Engineer: The target is a DUF4298 domain-containing protein: MDQPNLITLEENYKKFQKTQDNLFQALMEYKNSYSDFKEITKFYGSDEWFNLHENKINNPDLKILGEDTIYDLIISHSDLLGEMLALSTQMYKTI

The starting nanobody, numbered sequentially along its chain, is: ELQLVESGGGLVQAGGSLTVSCAASGFTDDIYAMGWSRQAPGKERELVAGISGLGVTKYADTVKGRFTISRDNAKNTLYLQMNSLKPEDTAMYYCARGKGFRLSRLSYYDYWGQGTQVTVSG

The two are predicted to dock like this:
């Protein structure tokens, strides 16, 4: 492998290290926010949500009172899990 | 400008097969989700299949086992292979593009094509 190709490989190594660090940071932030997700989900299933939703004209700036807003969040969480499982499977096969 | 152009629709006998395609142009660097929706006369548009930037696929229950979504990233082309077609599959089929990993809701897709008609005769 010639020196220009080695320089490119060195640059790719550095980029991959940064990519790993960024992913871990995002995982930490997601984990740290997961209790908020649970609280939002619990609110969506509550009598309080239902009553506030029926009267939402008093809270027009609160998107969480929308009919599908929290449901869309729950579904996107499930979609994200699918992405993480697919990537994890690929990484496992490399080991 | 982003464009999505569907093709490959037509008339097919029940039990037959058809592949529809979607050519995407006007963007080069984004990781994106793509999907297919359909709308039959007098019915609401429904999501049929989605595929993420990593190749994770999702299907509506009504098409599981019969339809296959795939993409060729080198050609920026999305495919829907439809097998064991039924008259109920008759609809205008729309290609859609969304962001990242969000597949399972029509609201996740922010760009649509013009559609290609699939007609399944009994």
């Amino acid at each position: 492998m010639d020196q220009p190709n080695l320089i490119t490989l060195e640059e790719n190594y550095k980029k991959f290290q940064k990519t790993q660090d960024n992913l871990f940071q995002a995982l930490m932030e997601y984990k740290n926010s997961y209790s908020d997700f649970k609280e939002i989900t619990k609110f969506y299933g509550s009598d309080e949500w239902f009553n506030l939703h029926e009267n939402k004209i008093n809270n027009p700036d609160l998107k969480i009172l929308g009919e599908d807003t929290i449901y869309d969040l729950i579904i996107s969480h499930s979609d994200l899990l699918g992405e993480m499982l697919a990537l994890s499977t690929q990484m496992y096969k490399t080991i | 400008e982003l464009q999505l152009v569907e093709s490959g629709g037509g008339l097919v006998q029940a039990g037959g097969s058809l592949t529809v395609s979607c050519a995407a142009s006007g963007f080069t660097d984004d990781i994106y989700a793509m999907g297919w929706s359909r709308q039959a006369p007098g019915k609401e548009r429904e999501l049929v299949a989605g595929i993420s930037g990593l190749g994770v696929t999702k299907y509506a229950d009504t098409v599981k086992g019969r339809f296959t979504i795939s993409r060729d990233n080198a050609k920026n082309t999305l495919y829907l292979q439809m097998n064991s077609l039924k008259p109920e599959d008759t609809a205008m089929y729309y290609c859609a593009r969304g962001k990242g990993f969000r597949l399972s809701r029509l609201s996740y897709y922010d760009y649509w094509g013009q559609g290609t008609q699939v007609t399944v005769s009994g």

Analyst: All structures and binding outcomes here are computed predictions, not measurements.

Engineer: The first round is F101K, in CDR3. The binder's phenylalanine rests against target S76, D79, L80 and E83. Is the variant predicted to bind more or less avidly than the starting design?

Analyst: Far less avidly. No reliable bound arrangement emerges. Despite the nearby acids, this spot probably favors a broad nonpolar ring over a charge.

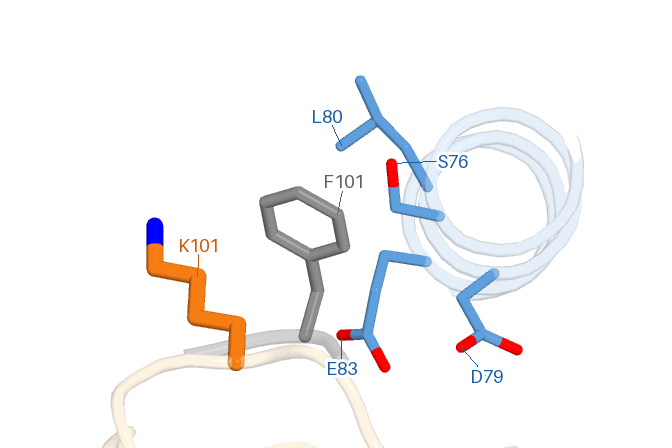
F101K, with the old side chain gray, the new one orange, and target S76, D79, L80 and E83 blue. Each close-up shows one of several predicted models, with close polar atoms joined by dashes; some don't hold up in repeat predictions, and the text doesn't count them.

Engineer: In V56K/S104D, the CDR2 valine touches target E83, and the CDR3 serine hydrogen-bonds to target D79 through backbone and side chain. Is predicted binding up, down or flat?

Analyst: Sharply down, with no dependable placement. Aspartate may repel target D79, but the two substitutions cannot be judged separately.

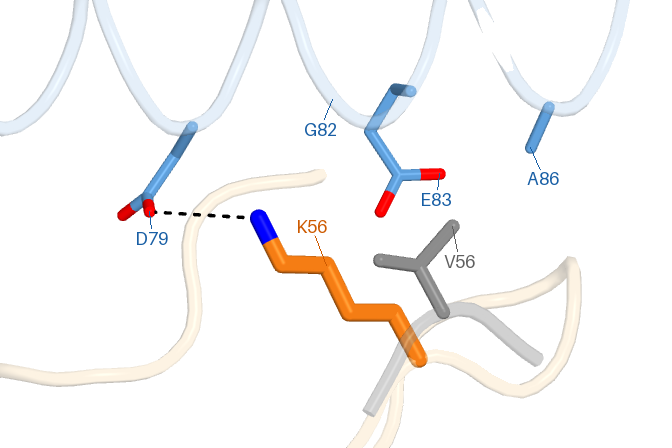
V56K beside target D79, G82, E83 and A86.

Engineer: Binder L103 bonds to target D79 only through its backbone. Does L103R give better predicted affinity?

Analyst: Yes, better, and it becomes the current lead. Arginine keeps that bond, lies against target D79, bonds to its backbone, and forms salt bridges with D79 and E83. Pairing with both acids apparently outweighs losing binder K58's bridge to D79.

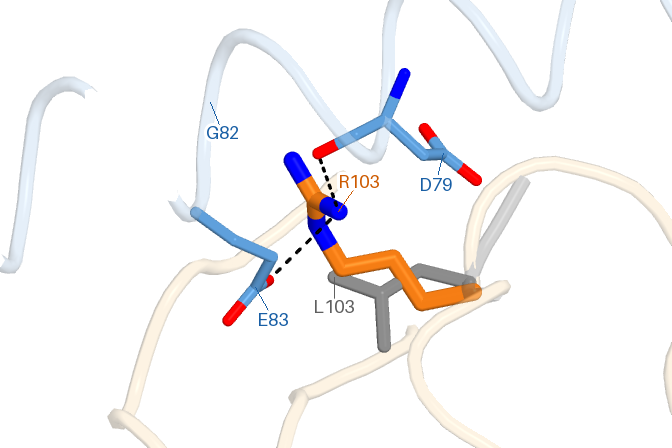
L103R beside target D79, G82 and E83.

Engineer: Binder R105 forms salt bridges with target D68 and D72 and touches Y71 and I75. Is R105I expected to bind more or less avidly than the current lead?

Analyst: About equally, so arginine stays. Isoleucine sits against target D72 and I75. Binder Y108 loses its hydrogen bonds, while binder R102 gains one to target S76. The new contacts may offset the losses.

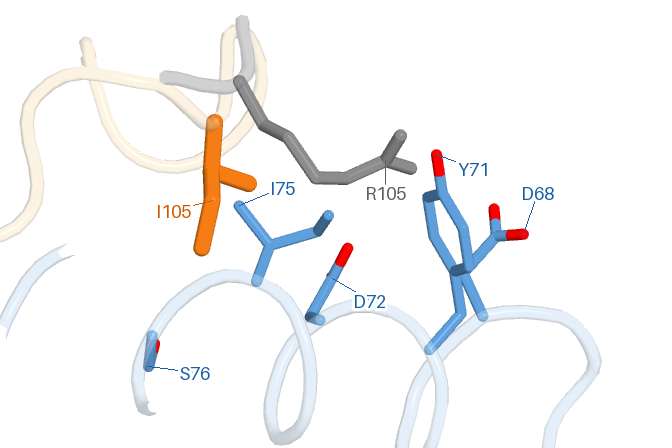
R105I beside target D68, Y71, D72, I75 and S76.

Engineer: F101N replaces the ring lying across target S76, D79, L80 and E83. Is modelled binding up, down or flat?

Analyst: Down. Asparagine hydrogen-bonds to target E83 but gives up the ring's packing, which probably matters more than this bond and the contacts gained elsewhere.

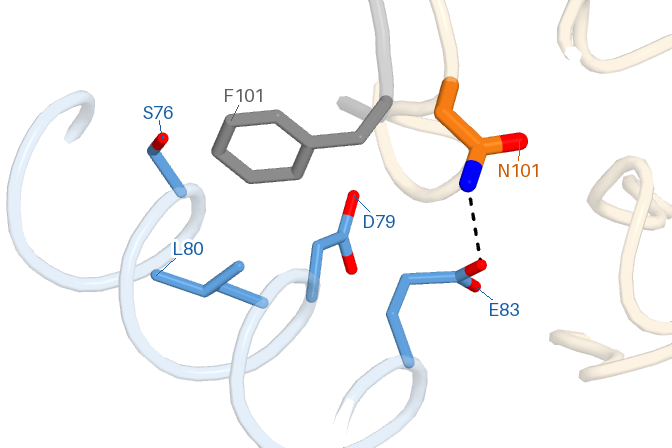
F101N beside target S76, D79, L80 and E83.

Engineer: Binder L54, in CDR2, leans on target E83. Does L54K improve predicted affinity?

Analyst: No, it is far poorer, and the binder has no convincing placement. Lysine beside an acid looks reasonable, and the contacts do not explain the loss.

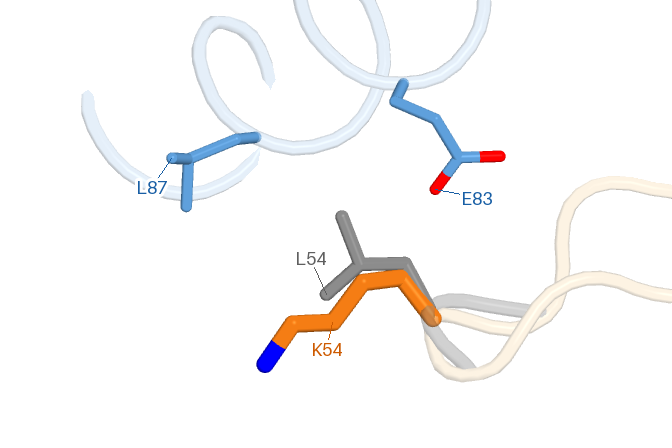
L54K beside target E83 and L87.

Engineer: Binder R102 touches target S76. Binder Y108 covers target D72, I75 and S76, hydrogen-bonding to the backbones of D72 and S76. Is R102S/Y108A predicted to bind more or less avidly?

Analyst: Less avidly. Serine still touches target S76 and adds a bond to D79, but alanine makes no lasting contact, and binder F101 leaves target E83. Removing the aromatic ring is the likelier cause, though it is not isolated.

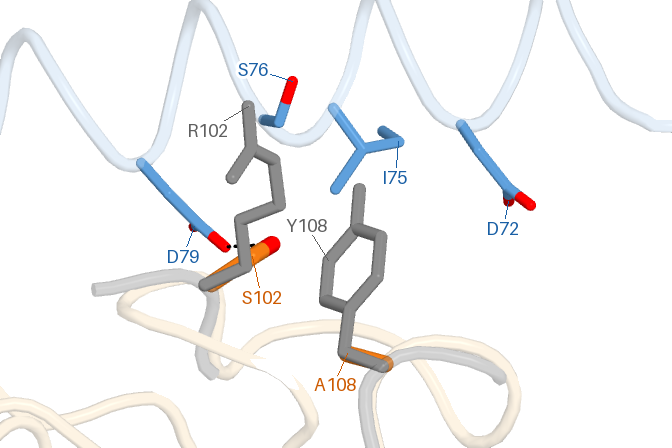
R102S/Y108A beside target D72, I75, S76 and D79.

Engineer: R103Y/Y108F changes the arginine bridging target D79 and E83 and the tyrosine bonded to target D72 and S76. Is computed binding up, down or flat?

Analyst: Flat, so neither is kept. Tyrosine retains the backbone bond and packing with target D79, and phenylalanine still covers D72, I75 and S76. Several salt bridges and hydrogen bonds disappear, so either packing suffices or the substitutions offset each other.

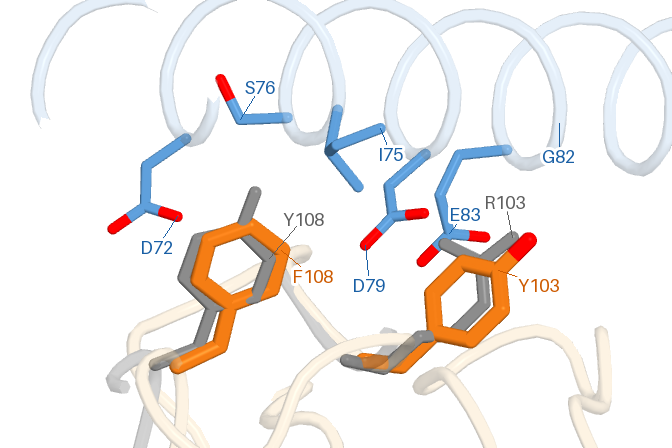
R103Y/Y108F beside target D72, I75, S76, D79, G82 and E83.

Engineer: L54Q replaces the leucine against target E83. Is predicted affinity better than the current lead's?

Analyst: Yes, and L54Q is carried forward with L103R. Glutamine hydrogen-bonds to target E83's side chain and the backbones of E83 and L87, while binder R102 gains a bond to target S76. A neutral amide seems to suit these polar groups.

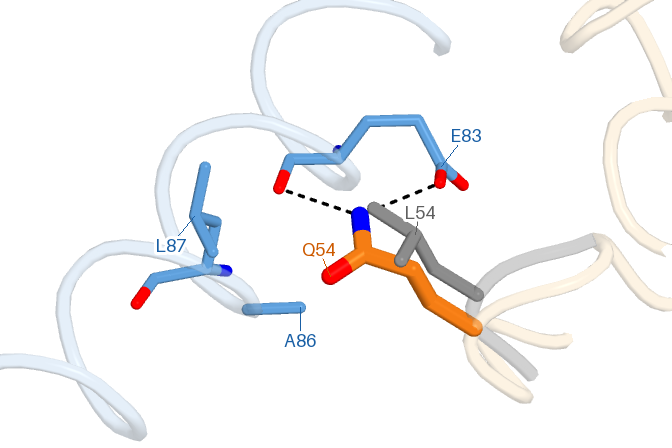
L54Q beside target E83, A86 and L87.

Engineer: Binder S107, in CDR3, only grazes target D72. Is S107R expected to bind more or less avidly?

Analyst: About equally, so the current lead stands. Arginine reaches target D72 and forms a salt bridge. The cost of ordering a long, hydrated side chain may cancel the benefit.

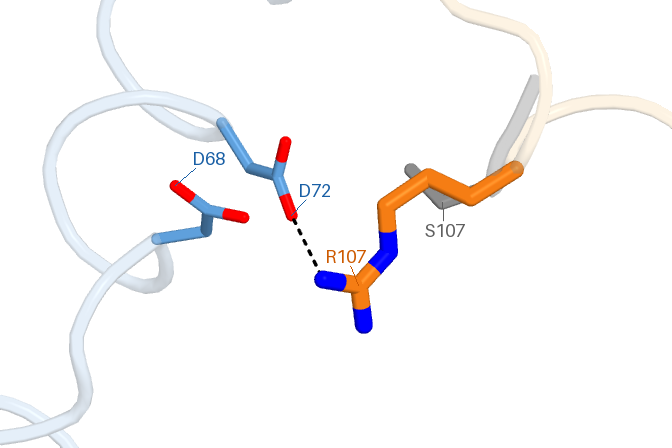
S107R beside target D68 and D72.

Engineer: S107R/Y108F changes that serine near target D72 together with the tyrosine bonded to the target backbone at D72 and S76. Is predicted binding up, down or flat?

Analyst: Up, and both join the current lead. Arginine now bridges target D68 as well as D72, and phenylalanine keeps the ring's packing, though binder Q54 loses its bond to target L87. Since S107R alone is neutral, removing the neighboring hydroxyl may let arginine settle between both acids.

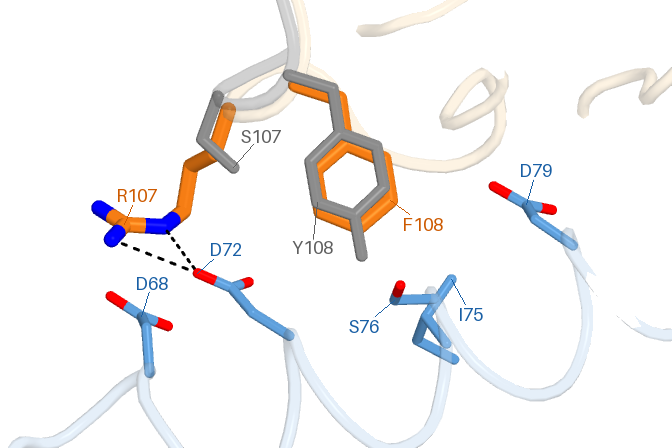
S107R/Y108F beside target D68, D72, I75, S76 and D79.

Engineer: Binder R103 lies along target D79 and pairs with D79 and E83. Does R103M give better modelled affinity?

Analyst: No, poorer. Methionine keeps only the backbone bond to target D79, and binder V56 loses touch with target E83. Like leucine, it lacks the side-chain contact with D79 that arginine and tyrosine share, which may explain the drop.

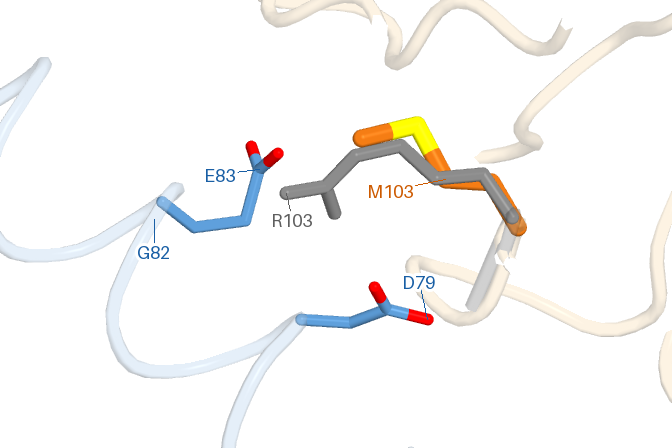
R103M beside target D79, G82 and E83.

Engineer: R103W/S104D replaces that same arginine and the serine doubly bonded to target D79. Is it predicted to bind more or less avidly?

Analyst: Far less avidly, with no trustworthy bound structure. Both variants carrying S104D fare badly, which fits repulsion from target D79, although tryptophan's bulk could contribute here.

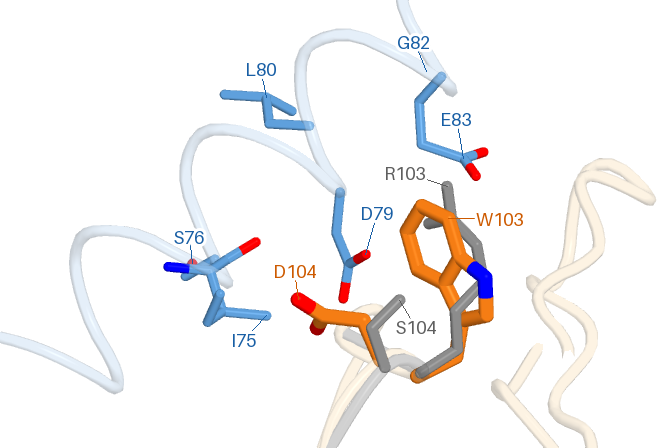
R103W/S104D beside target I75, S76, D79, L80, G82 and E83.

Engineer: Binder Q54 hydrogen-bonds to target E83, and binder V56 sits against target G82 and E83. After Q54K/V56H, is computed binding up, down or flat?

Analyst: Steeply down, and the binder's position is uncertain. This echoes the earlier lysine at binder position 54, so histidine's own effect remains unknown.

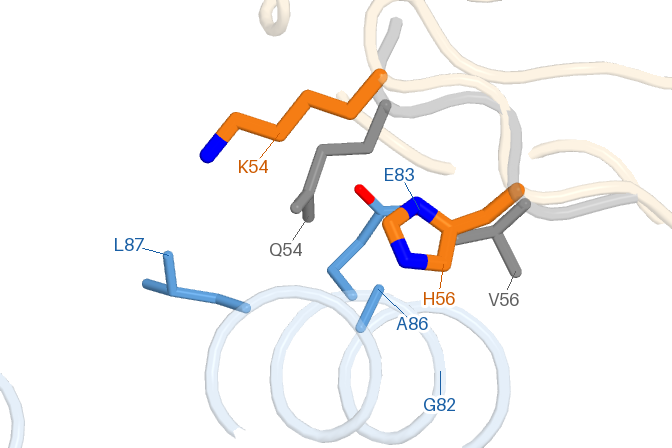
Q54K/V56H beside target G82, E83, A86 and L87.

Engineer: Binder R102 touches target S76 and hydrogen-bonds to it. Does R102N improve predicted affinity?

Analyst: No, it is about equal, and arginine stays. Asparagine makes the same contacts, suggesting that this position does not need a charge.

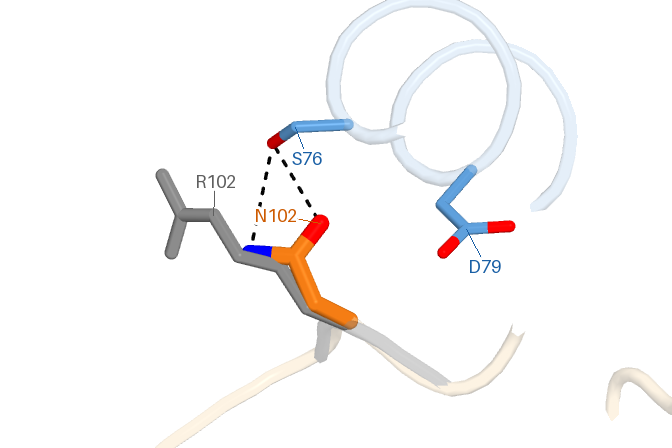
R102N beside target S76 and D79.

Engineer: S104V/F108W changes the serine bonded to target D79 and the ring over target D72, I75 and S76. Is it expected to bind more or less avidly?

Analyst: Far less avidly. Valine touches target D79 but loses both hydrogen bonds. Tryptophan covers the same residues as before, while binder R102, R105 and R107 each lose a contact. The missing bonds, a loop shifted by added bulk, or both could be responsible.

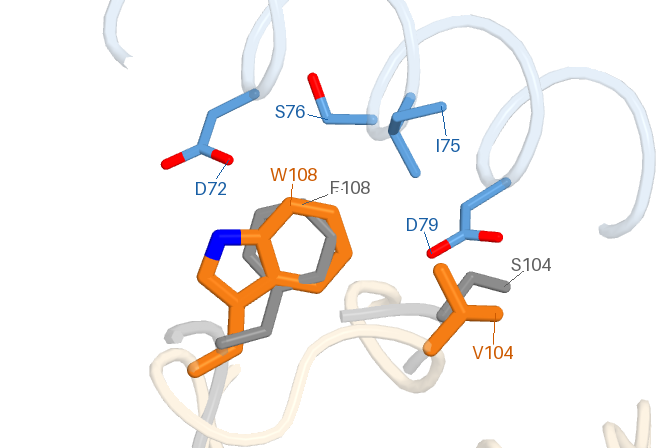
S104V/F108W beside target D72, I75, S76 and D79.

Engineer: Which design comes out best overall?

Analyst: L54Q/L103R/S107R/Y108F, which is predicted to bind far better than the starting design, with moderate confidence in its modelled interface. Its sequence is: ELQLVESGGGLVQAGGSLTVSCAASGFTDDIYAMGWSRQAPGKERELVAGISGQGVTKYADTVKGRFTISRDNAKNTLYLQMNSLKPEDTAMYYCARGKGFRRSRLRFYDYWGQGTQVTVSG

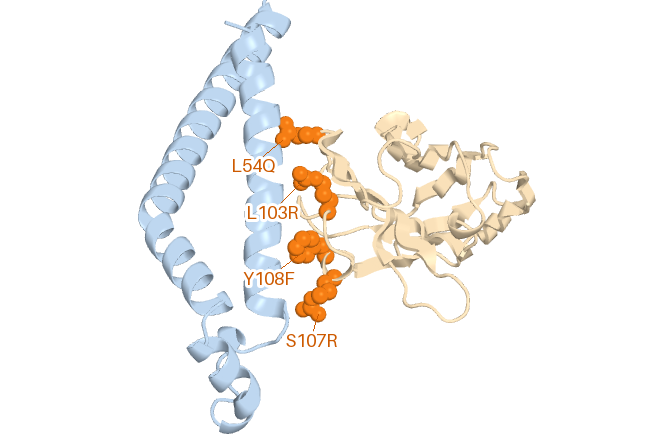
The whole final complex, with the target pale blue, the binder pale orange, and side chains that differ from the start as orange spheres.

Engineer: What does this target want from a binder?

Analyst: The predictions favor a CDR3 that meets the target's acidic helical surface with well-placed arginines and aromatic rings. Binder R103 pairs with target D79 and E83, and binder R107, alongside F108, pairs with target D68 and D72. Phenylalanines at binder 101 and 108 cover the patches around target L80 and I75. Small, polar S104 on the binder holds target D79, while in CDR2 a neutral amide at 54 bonds to target E83. Binder positions 102 and 105 are more tolerant, accepting asparagine and isoleucine respectively.

They disfavor lysine at binder 54 or 101, so positive charge does not help everywhere. They also disfavor losing the ring at 101 and placing leucine or methionine at 103. Aspartate or valine at 104, alanine or tryptophan at 108, and lysine or histidine at 56 look risky too, though that evidence comes only from paired substitutions.